The surface the binder covers is a mostly helical face of the target. One stretch of it is greasy, and the strands and loops beside it carry charged and polar groups. The target is a DUF4340 domain-containing protein from Thalassotalea, and the binder is a 65-residue minibinder. Every structure and every change in binding below is a computational model's prediction, not an observation.

Target sequence: MIRLSRAGWNNVIIYSVMAFILLINLTQKNSQDESAPAAEVSQLIADHQVILTLTINQWVSVERIGQTWRTLPNVLTGQPLDQMMMSWHNLEVQMVDKPADFDQSNAVIVSALLAGDSDLHYFMLKQTANGLLIFKQAPSGEELWYVTQSQRYQQLLPPQVIAPQGVNKCLNYLK
Starting binder sequence: SEEKRRKRRYLIRNLYYYVYDLMRRQKMYDNAKSEEEKEEAEEYKAETIENIFKTQIELIELALQ

This is the structural model for those sequences.
């Protein structure tokens, strides 16, 4: 008869899940090695990273509730919100050098709390002539620049979450 | 395929989330001040474990496609 403490039983489960993920990744990596990856394409949010809270322009906070999401204030719900968060987790980007003379005007500022991190990750998103420009600052201070397809902007930032501060949102609060 | 790859990443991220949640519910149990709160934490842990198994099965099924 094997008896484990509650913490010991949790550790057995956690390690089994990690081993399972390693096995799954090994089988997929063998297939991907044959396909040869495109140079410099990476994910903005790594496969092991999980967004707990995403805050846009210090206005809308998107919070993970189990397997679904909630915004505060409530400006987006249901399938459109799920699709937005899947777009963040699935976003593929190409690393680029820091743009010369970067202008922060009209950039959308996003902060993210990831599971296991105590401090925020910061992003700036701006449409440019060369595509959607994304700046990322990790809690460590590491700064990276990326570009992706311009059409991803609407997927990452639906209009309901980037409405101008101080006008429409104030009116909603007074009701 | 791209659709298969996206679903695989989604399911793996769910596993990472459930691991984090299991640790969070264990902290909830450890910090509980009443037996009722401990029972609630154990109930959440059981639900999380069930979701882990379901997600692992979905990943196996996807890999066999």
């Amino acid at each position: 008869m094997i008896r484990l403490s509650r913490a010991g039983w949790n550790n057995v489960i956690i390690y089994s899940v990690m081993a399972f993920i390693l096995l799954i990744n090994l089988t997929q990596k063998n297939s991907q090695d044959e396909s040869a990856p495109a140079a410099e394409v990476s994910q903005l949010i790594a496969d092991h990273q999980v967004i707990l809270t995403l805050t846009i322009n210090q206005w809308v906070s998107v919070e993970r509730i189990g397997q679904t999401w909630r915004t505060l204030p409530n400006v987006l719900t249901g399938q459109p919100l799920d699709q937005m968060m899947m777009s963040w987790h699935n976003l593929e980007v190409q690393m680029v050098d820091k743009p010369a003379d970067f202008d922060q005007s009209n950039a959308v500022i996003v902060s993210a709390l990831l599971a296991g991190d105590s401090d925020l990750h910061y992003f700036m998103l701006k449409q440019t002539a060369n595509g959607l420009l994304i700046f990322k600052q990790a809690p460590s201070g590491e700064e990276l620049w990326y570009v992706t397809q311009s059409q991803r902007y609407q997927q990452l930032l639906p209009p309901q979450v980037i409405a101008p501060q101080g006008v429409n949102k104030c009116l909603n609060y007074l009701k | 395929s791209e659709e298969k790859r996206r679903k695989r990443r989604y399911l793996i991220r769910n596993l990472y989330y459930y691991v984090y949640d299991l640790m969070r519910r264990q902290k909830m149990y450890d910090n509980a001040k009443s037996e009722e709160e401990k029972e609630e934490a154990e109930e959440y842990k059981a639900e999380t474990i069930e979701n882990i198994f379901k997600t692992q099965i979905e990943l196996i099924e996807l890999a066999l496609q």

The binder's long first helix does most of the work. Its Leu15, Val19 and Leu22 lie on the target's Val17, Phe20, Ile21 and Ile14. Its Arg9 and Arg13 face the target's acidic Asp47 and Glu92, and its Tyr17 sits by Val50 and Arg64. The second helix adds Ile49, Ile52, Leu59 and Ile60 against the greasy stretch. This starting binder is the first working design, and each candidate is compared with the working design of the moment.

Q: Please excuse the basic question, but what does L15I/Y29F do to affinity for the target?
A: It is predicted to reduce it, so the working design stays. Leu15, in helix 1, packs on the target's Val17, Phe20 and Ile21, while Tyr29, near that helix's end, packs on and hydrogen-bonds to the target's Arg6. The candidate has no reliable modelled pose, so its new contacts are unknown. Phe29 has no hydroxyl to hydrogen-bond with, which may contribute, but the two swaps can't be separated.

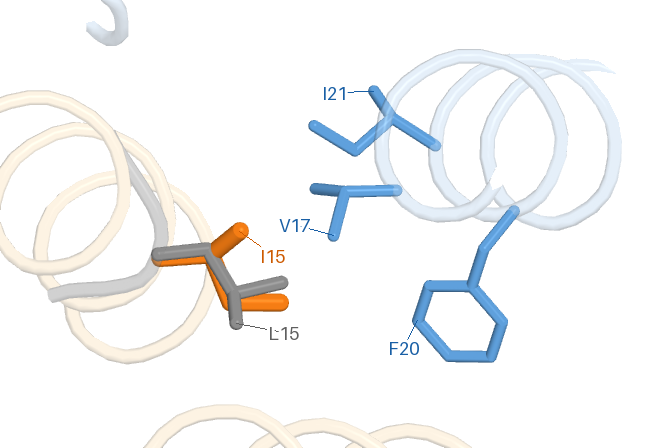
Close-up of L15I, with the old side chain in gray, the new one in orange and the target's Val17, Phe20 and Ile21 in blue. Each close-up shows one of several predicted models, with close polar atoms joined by dashes; the description keeps to bonds found in a majority of the models.

Q: I would like to ask, if you don't mind, whether R9G/R13E is bad news for the binding of the binder.
A: Yes, very bad news by the model's reckoning, and the working design is kept. Both arginines are in helix 1. Arg9 forms a salt bridge with the target's Glu92, and Arg13 forms one with Asp47 plus hydrogen bonds to several backbone groups. Again no pose can be trusted. A likely reason is charge: Gly9 has none, and Glu13 brings a negative one towards an acidic patch.

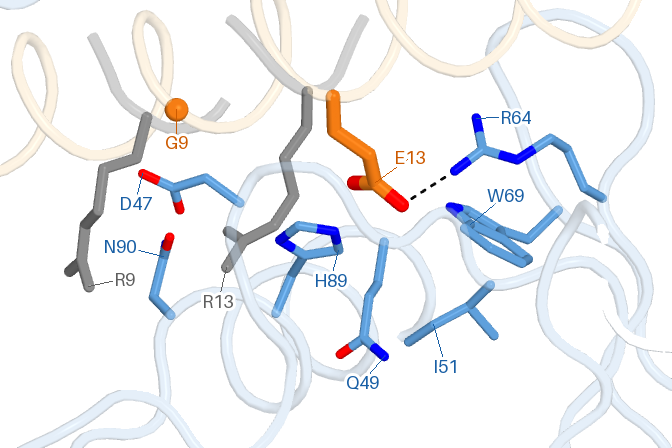
Close-up of R9G and R13E beside the target's Asp47, Gln49, Ile51, Arg64, Trp69, His89 and Asn90.

Q: How does Y16W/I52L look for binding?
A: Poor; binding is predicted to deteriorate, and the working design stands. Tyr16, in helix 1, packs on the target's Met18, Ile21 and His48. Ile52, in helix 2, packs on Val17. Both swaps keep a greasy character, yet the model can't settle on a pose, so the contacts don't say which one does the harm, or how.

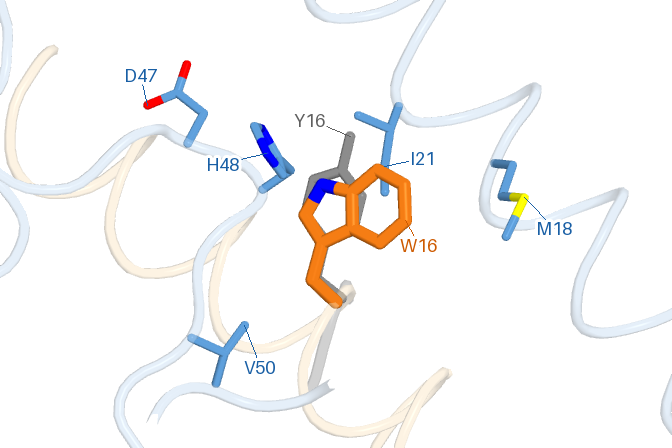
Close-up of Y16W, with the target's Met18, Ile21, Asp47, His48 and Val50.

Q: Is the binding of the binder to the target lower or higher after R13L?
A: Neither; it is predicted to be essentially the same, and the working design isn't replaced. This swap comes alone. Arg13 gives up its salt bridge with the target's Asp47 and its backbone hydrogen bonds, while Leu13 packs on Val50, Met86 and His89. Nearby, the binder's Tyr10 now packs on Met86. It seems that new greasy contact roughly pays for the lost polar ones.

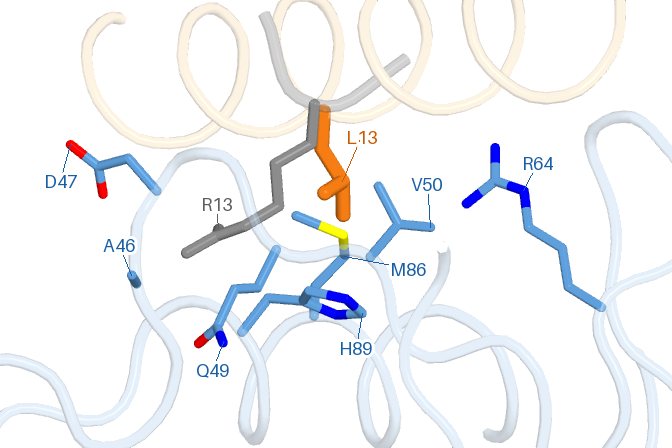
Close-up of R13L, with the target's Ala46, Asp47, Gln49, Val50, Arg64, Met86 and His89.

Q: Does L15I/L59E compromise recognition of the target?
A: Yes, the model expects recognition to be badly compromised, and the working design remains. Leu15 returns as Ile, this time with a swap in helix 2, where Leu59 packs on the target's Phe20. No dependable pose comes out. Glu59 would put a charge against a greasy ring, a plausible cause of trouble, though the candidate doesn't isolate it.

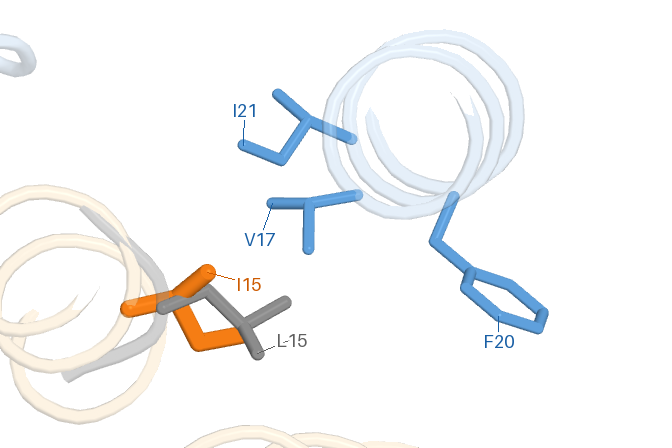
Close-up of L15I, here paired with L59E, with the target's Val17, Phe20 and Ile21.

Q: What, if I may ask, does R8H do to affinity for the target?
A: It is predicted to raise it, plainly, and this candidate becomes the working design. Arg8, early in helix 1, packs on the target's Gln28 and hydrogen-bonds to Asn25. His8 keeps both contacts and adds packing on Ile24, while the binder's Ile12 now reaches Ile21. Perhaps the smaller, less charged ring suits a spot that is part polar, part greasy. The swap is alone, so the gain belongs to it.

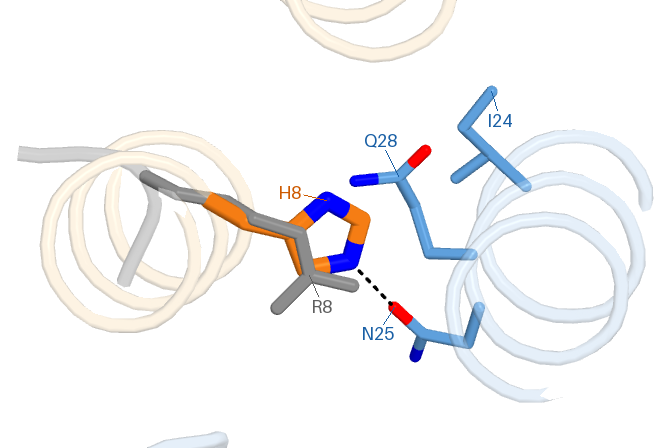
Close-up of R8H, with the target's Ile24, Asn25 and Gln28.

Q: Would H8R/Q26M/Y44L be bad news for the binding of the binder?
A: Yes, bad news is what the model predicts, and the working design holds its place. Arg8 loses the contacts with the target's Ile24 and Asn25. Gln26, late in helix 1, packs on Ala7 and hydrogen-bonds to Asn10; Met26 only packs on Asn10, since its side chain is poorly suited to hydrogen bonding. Residue 44, in helix 2, has no steady contact either way. The three swaps share the blame.

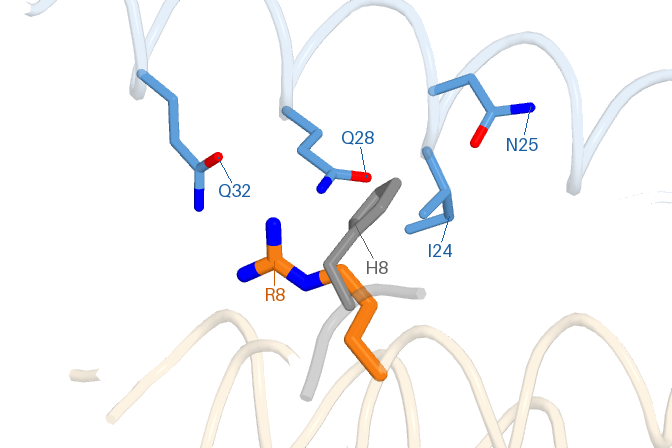
Close-up of H8R, with the target's Ile24, Asn25, Gln28 and Gln32.

Q: And how does R9Y/Q26D look for binding?
A: Very poor; a large loss is predicted, and the working design is unchanged. In the current model Arg9 only grazes the target's Asp47, while Gln26 packs on Ala7 and hydrogen-bonds to Asn10. The candidate's own pose is unreliable. Tyr9 takes a positive charge away from acidic neighbors, which could matter, but the effect of Asp26 can't be told apart from it.

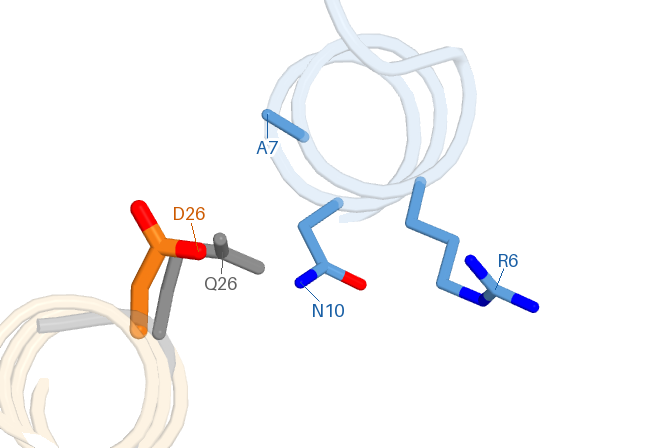
Close-up of Q26D, laid onto the earlier design's pose, with the target's Arg6, Ala7 and Asn10.

Q: Is the binding lower or higher after R25Y/D30E/K45H?
A: Higher, according to the prediction, and these three swaps are carried forward. Arg25 and Asp30, late in helix 1, touch nothing steadily; Tyr25 and Glu30 manage only a light brush with the target's Gly66 and Ala7. In helix 2, Lys45 barely meets Asn10, whereas His45 hydrogen-bonds to it. Tyr17 also gains a hydrogen bond to the backbone of Ile51 and packing on Trp69. The new polar contact at 45 may help, but no swap earns the credit alone.

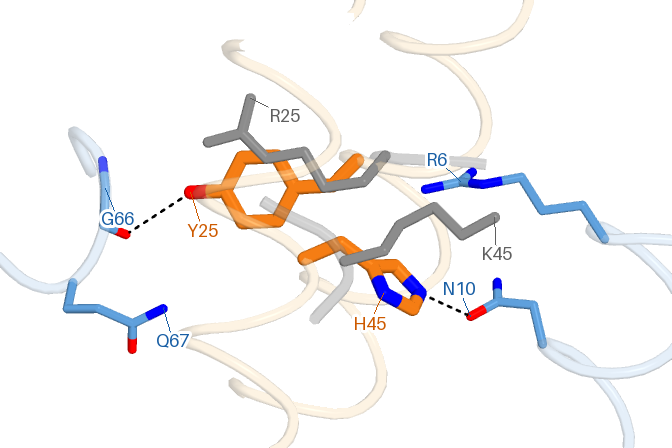
Close-up of R25Y and K45H, with the target's Arg6, Asn10, Gly66 and Gln67.

Q: Does Y17E compromise recognition of the target?
A: Yes, recognition is predicted to suffer, and the working design stays put. Tyr17, mid-helix 1, packs on the target's Val50, Ile51, Arg64, Trp69 and His89, with hydrogen bonds to His89 and the backbone of Ile51. Glu17 gains a salt bridge with Arg64 and keeps the His89 bond, but loses Ile51 and Trp69. The likely lesson of this lone swap is that one salt bridge doesn't replace a broad aromatic contact.

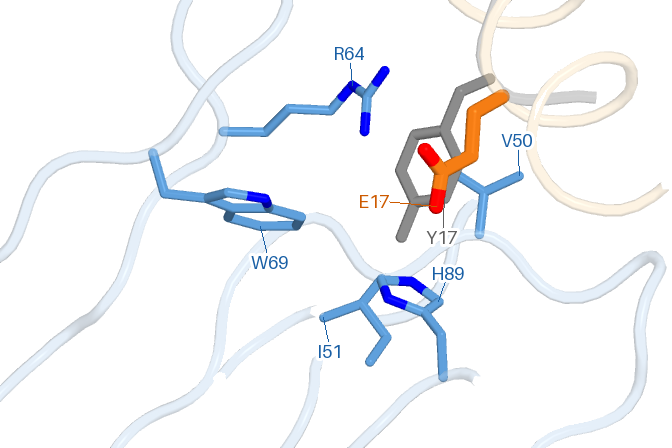
Close-up of Y17E, with the target's Val50, Ile51, Arg64, Trp69 and His89.

Q: What does Y17F/H45R do to affinity for the target?
A: It is expected to reduce it sharply, so the working design survives. Phe17 still packs on the target's Val50, Arg64, Trp69 and His89, but without a hydroxyl it loses both hydrogen bonds. Arg45 keeps the bond to Asn10 yet sits near the target's Arg6, like charge facing like. Either could hurt, and the pair doesn't show which hurts more.

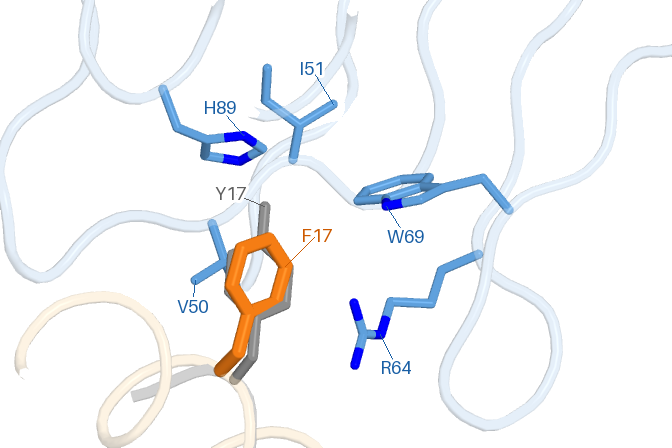
Close-up of Y17F, with the target's Val50, Ile51, Arg64, Trp69 and His89.

Q: Might I ask whether L15W/R24E is bad news for binding?
A: Yes, very bad news in the model, and the working design is retained. Trp15 loses all of Leu15's packing on the target's Val17, Phe20 and Ile21, probably because it is too bulky for the space. Arg24, also in helix 1, lies near the target's Arg64 but hydrogen-bonds to the backbone of Gly66; Glu24 touches nothing steadily. His8 loses its contacts with Ile24 and Asn25 too.

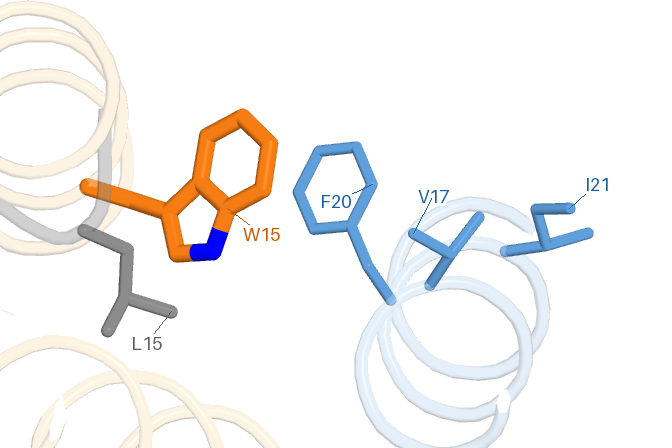
Close-up of L15W, with the target's Val17, Phe20 and Ile21.

Q: How does R6M/M23Q look for binding?
A: Promising: binding is predicted to improve, and the candidate becomes the working design. The binder's Arg6, near the start of helix 1, has no steady contact, while Met6 packs on the target's Asn90. Gln23 packs on Ile14 just as Met23 did. Around them, Arg5 regains a salt bridge with Glu92 and Arg9 hydrogen-bonds to the backbone of His89. One less positive charge may let the remaining arginines settle, but the contacts don't prove it or divide the credit.

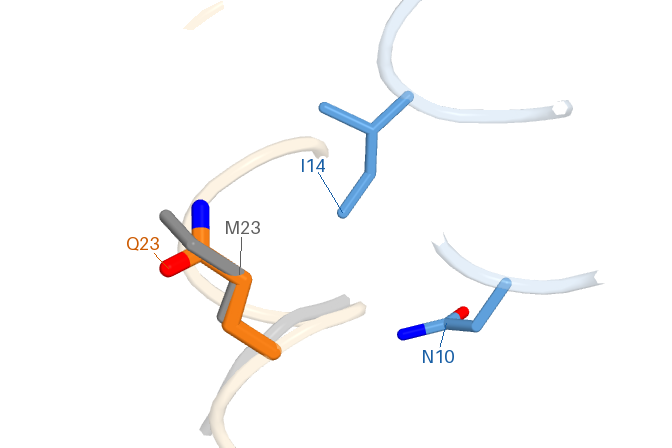
Close-up of M23Q, with the target's Asn10 and Ile14.

Q: Is the binding of the binder lower or higher after R9Q/V19Y?
A: Much lower, by prediction, and the working design isn't displaced. Arg9 has salt bridges with the target's Asp47 and Glu92; uncharged Gln9 can form neither and is left with a hydrogen bond to Gln43. Val19, on the greasy side of helix 1, packs on Ile14, Val17 and Met18, and Tyr19 loses Val17. The lost charge pairing is a reasonable suspect, though not an isolated one.

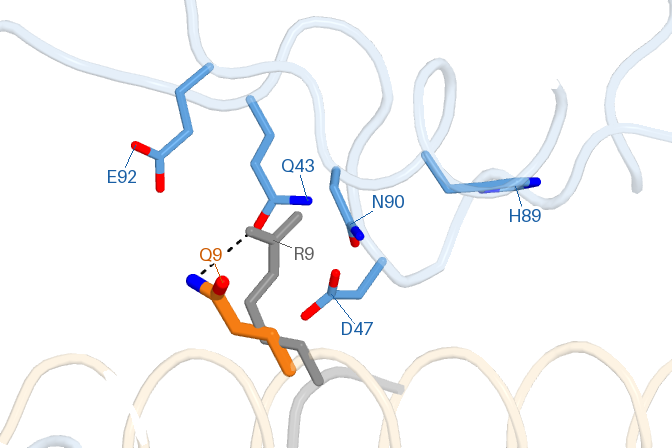
Close-up of R9Q, with the target's Gln43, Asp47, His89, Asn90 and Glu92.

Q: Does H8R/Y17E compromise recognition of the target?
A: Yes, the model says it does, and the working design continues. Arg8 still packs on the target's Ile24 and Gln28 but loses the hydrogen bond to Asn25. Glu17 again forms a salt bridge with Arg64 while giving up Ile51, Trp69 and, this time, His89. The loss of aromatic contact fits what Y17E does alone; what Arg8 adds to the damage isn't separable here.

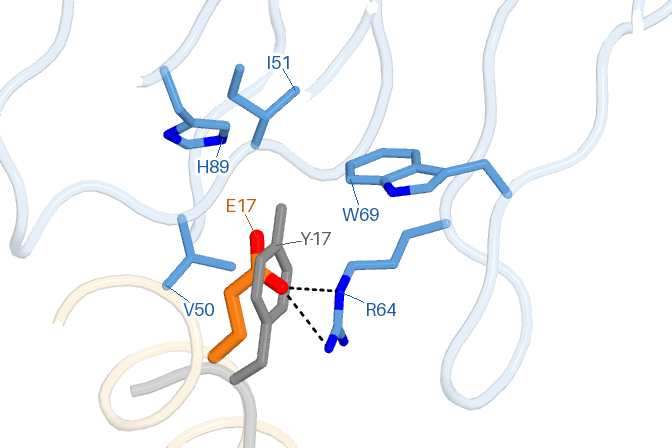
Close-up of Y17E, here paired with H8R, with the target's Val50, Ile51, Arg64, Trp69 and His89.

Q: What does K7Y/R24L do to affinity for the target?
A: It is predicted to raise it, and both swaps are carried forward. Residue 7, early in helix 1, has no steady contact as Lys or as Tyr. Arg24 sits near the target's Arg64, and Leu24, though it touches nothing steadily, removes that clash of like charges, which may be the benefit. Tyr20 also packs on Val50 and Ala115, and Asn51 in helix 2 hydrogen-bonds to Gln67. The pair shares the credit.

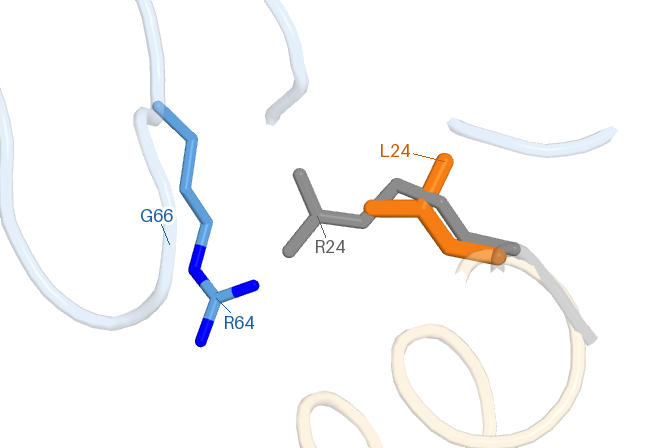
Close-up of R24L, with the target's Arg64 and Gly66.

Q: Is Y17M/Q26G, then, bad news for the binding of the binder?
A: Yes, seriously bad news in the prediction, and the working design stands. Met17 keeps the target's Val50 and Arg64 but loses Trp69, His89 and both hydrogen bonds. Gln26 packs on Arg6, Ala7 and Asn10 and hydrogen-bonds to Arg6; Gly26, with no side chain, barely meets Asn10. Both losses look costly, and they come together.

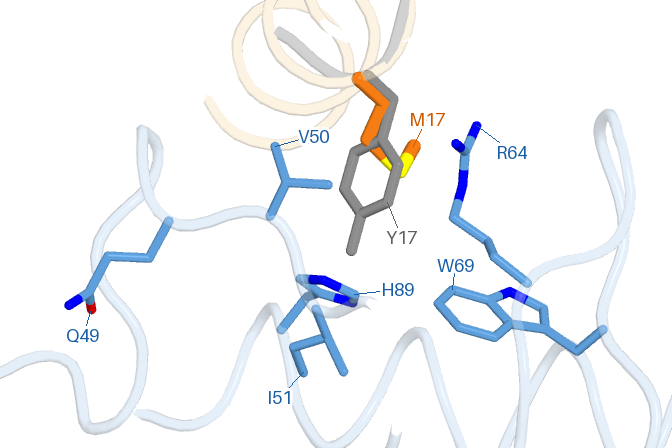
Close-up of Y17M, with the target's Gln49, Val50, Ile51, Arg64, Trp69 and His89.

The best design overall is the one that took on K7Y/R24L, on top of R8H, R25Y/D30E/K45H and R6M/M23Q. It is predicted to bind far better than the starting binder.

Final binder sequence: SEEKRMYHRYLIRNLYYYVYDLQLYQKMYENAKSEEEKEEAEEYHAETIENIFKTQIELIELALQ

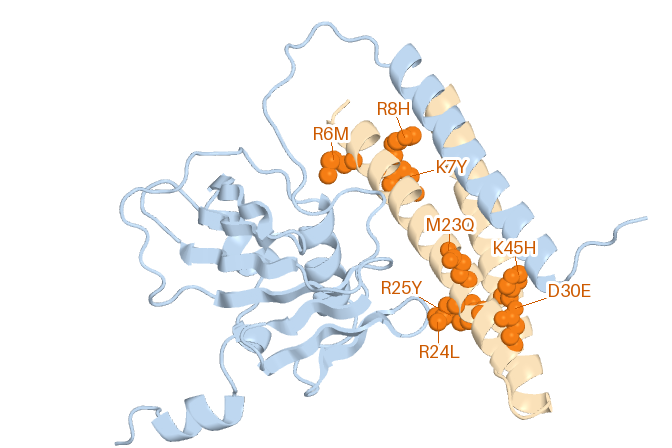
The whole final complex, target in pale blue and binder in pale orange, with side chains that differ from the start shown as orange spheres.

Q: So what does this target want from a binder?
A: The predictions favor a tyrosine at 17, with both its ring and its hydroxyl: Glu loses on its own, and Phe and Met lose in company. They favor Leu15 against the target's Val17, Phe20 and Ile21, since Ile and Trp both fail there, though never alone. They favor a positive charge at 9, facing Asp47 and Glu92; Gly, Tyr and Gln all do badly, each beside another swap. Position 13 is more forgiving, as Leu is tolerated, but Glu there is best avoided.

At 8, histidine is the clearest single gain. Gln26 looks worth keeping near Arg6 and Asn10, because Met, Asp and Gly all appear in losing candidates. His45 seems to suit Asn10, while an arginine there faces Arg6. Near Arg64, a neutral Leu24 sits in a winning pair. What to avoid, then, is negative charge by Asp47 and Glu92, surplus positive charge by Arg6 and Arg64, and, more tentatively, a charged side chain against Phe20.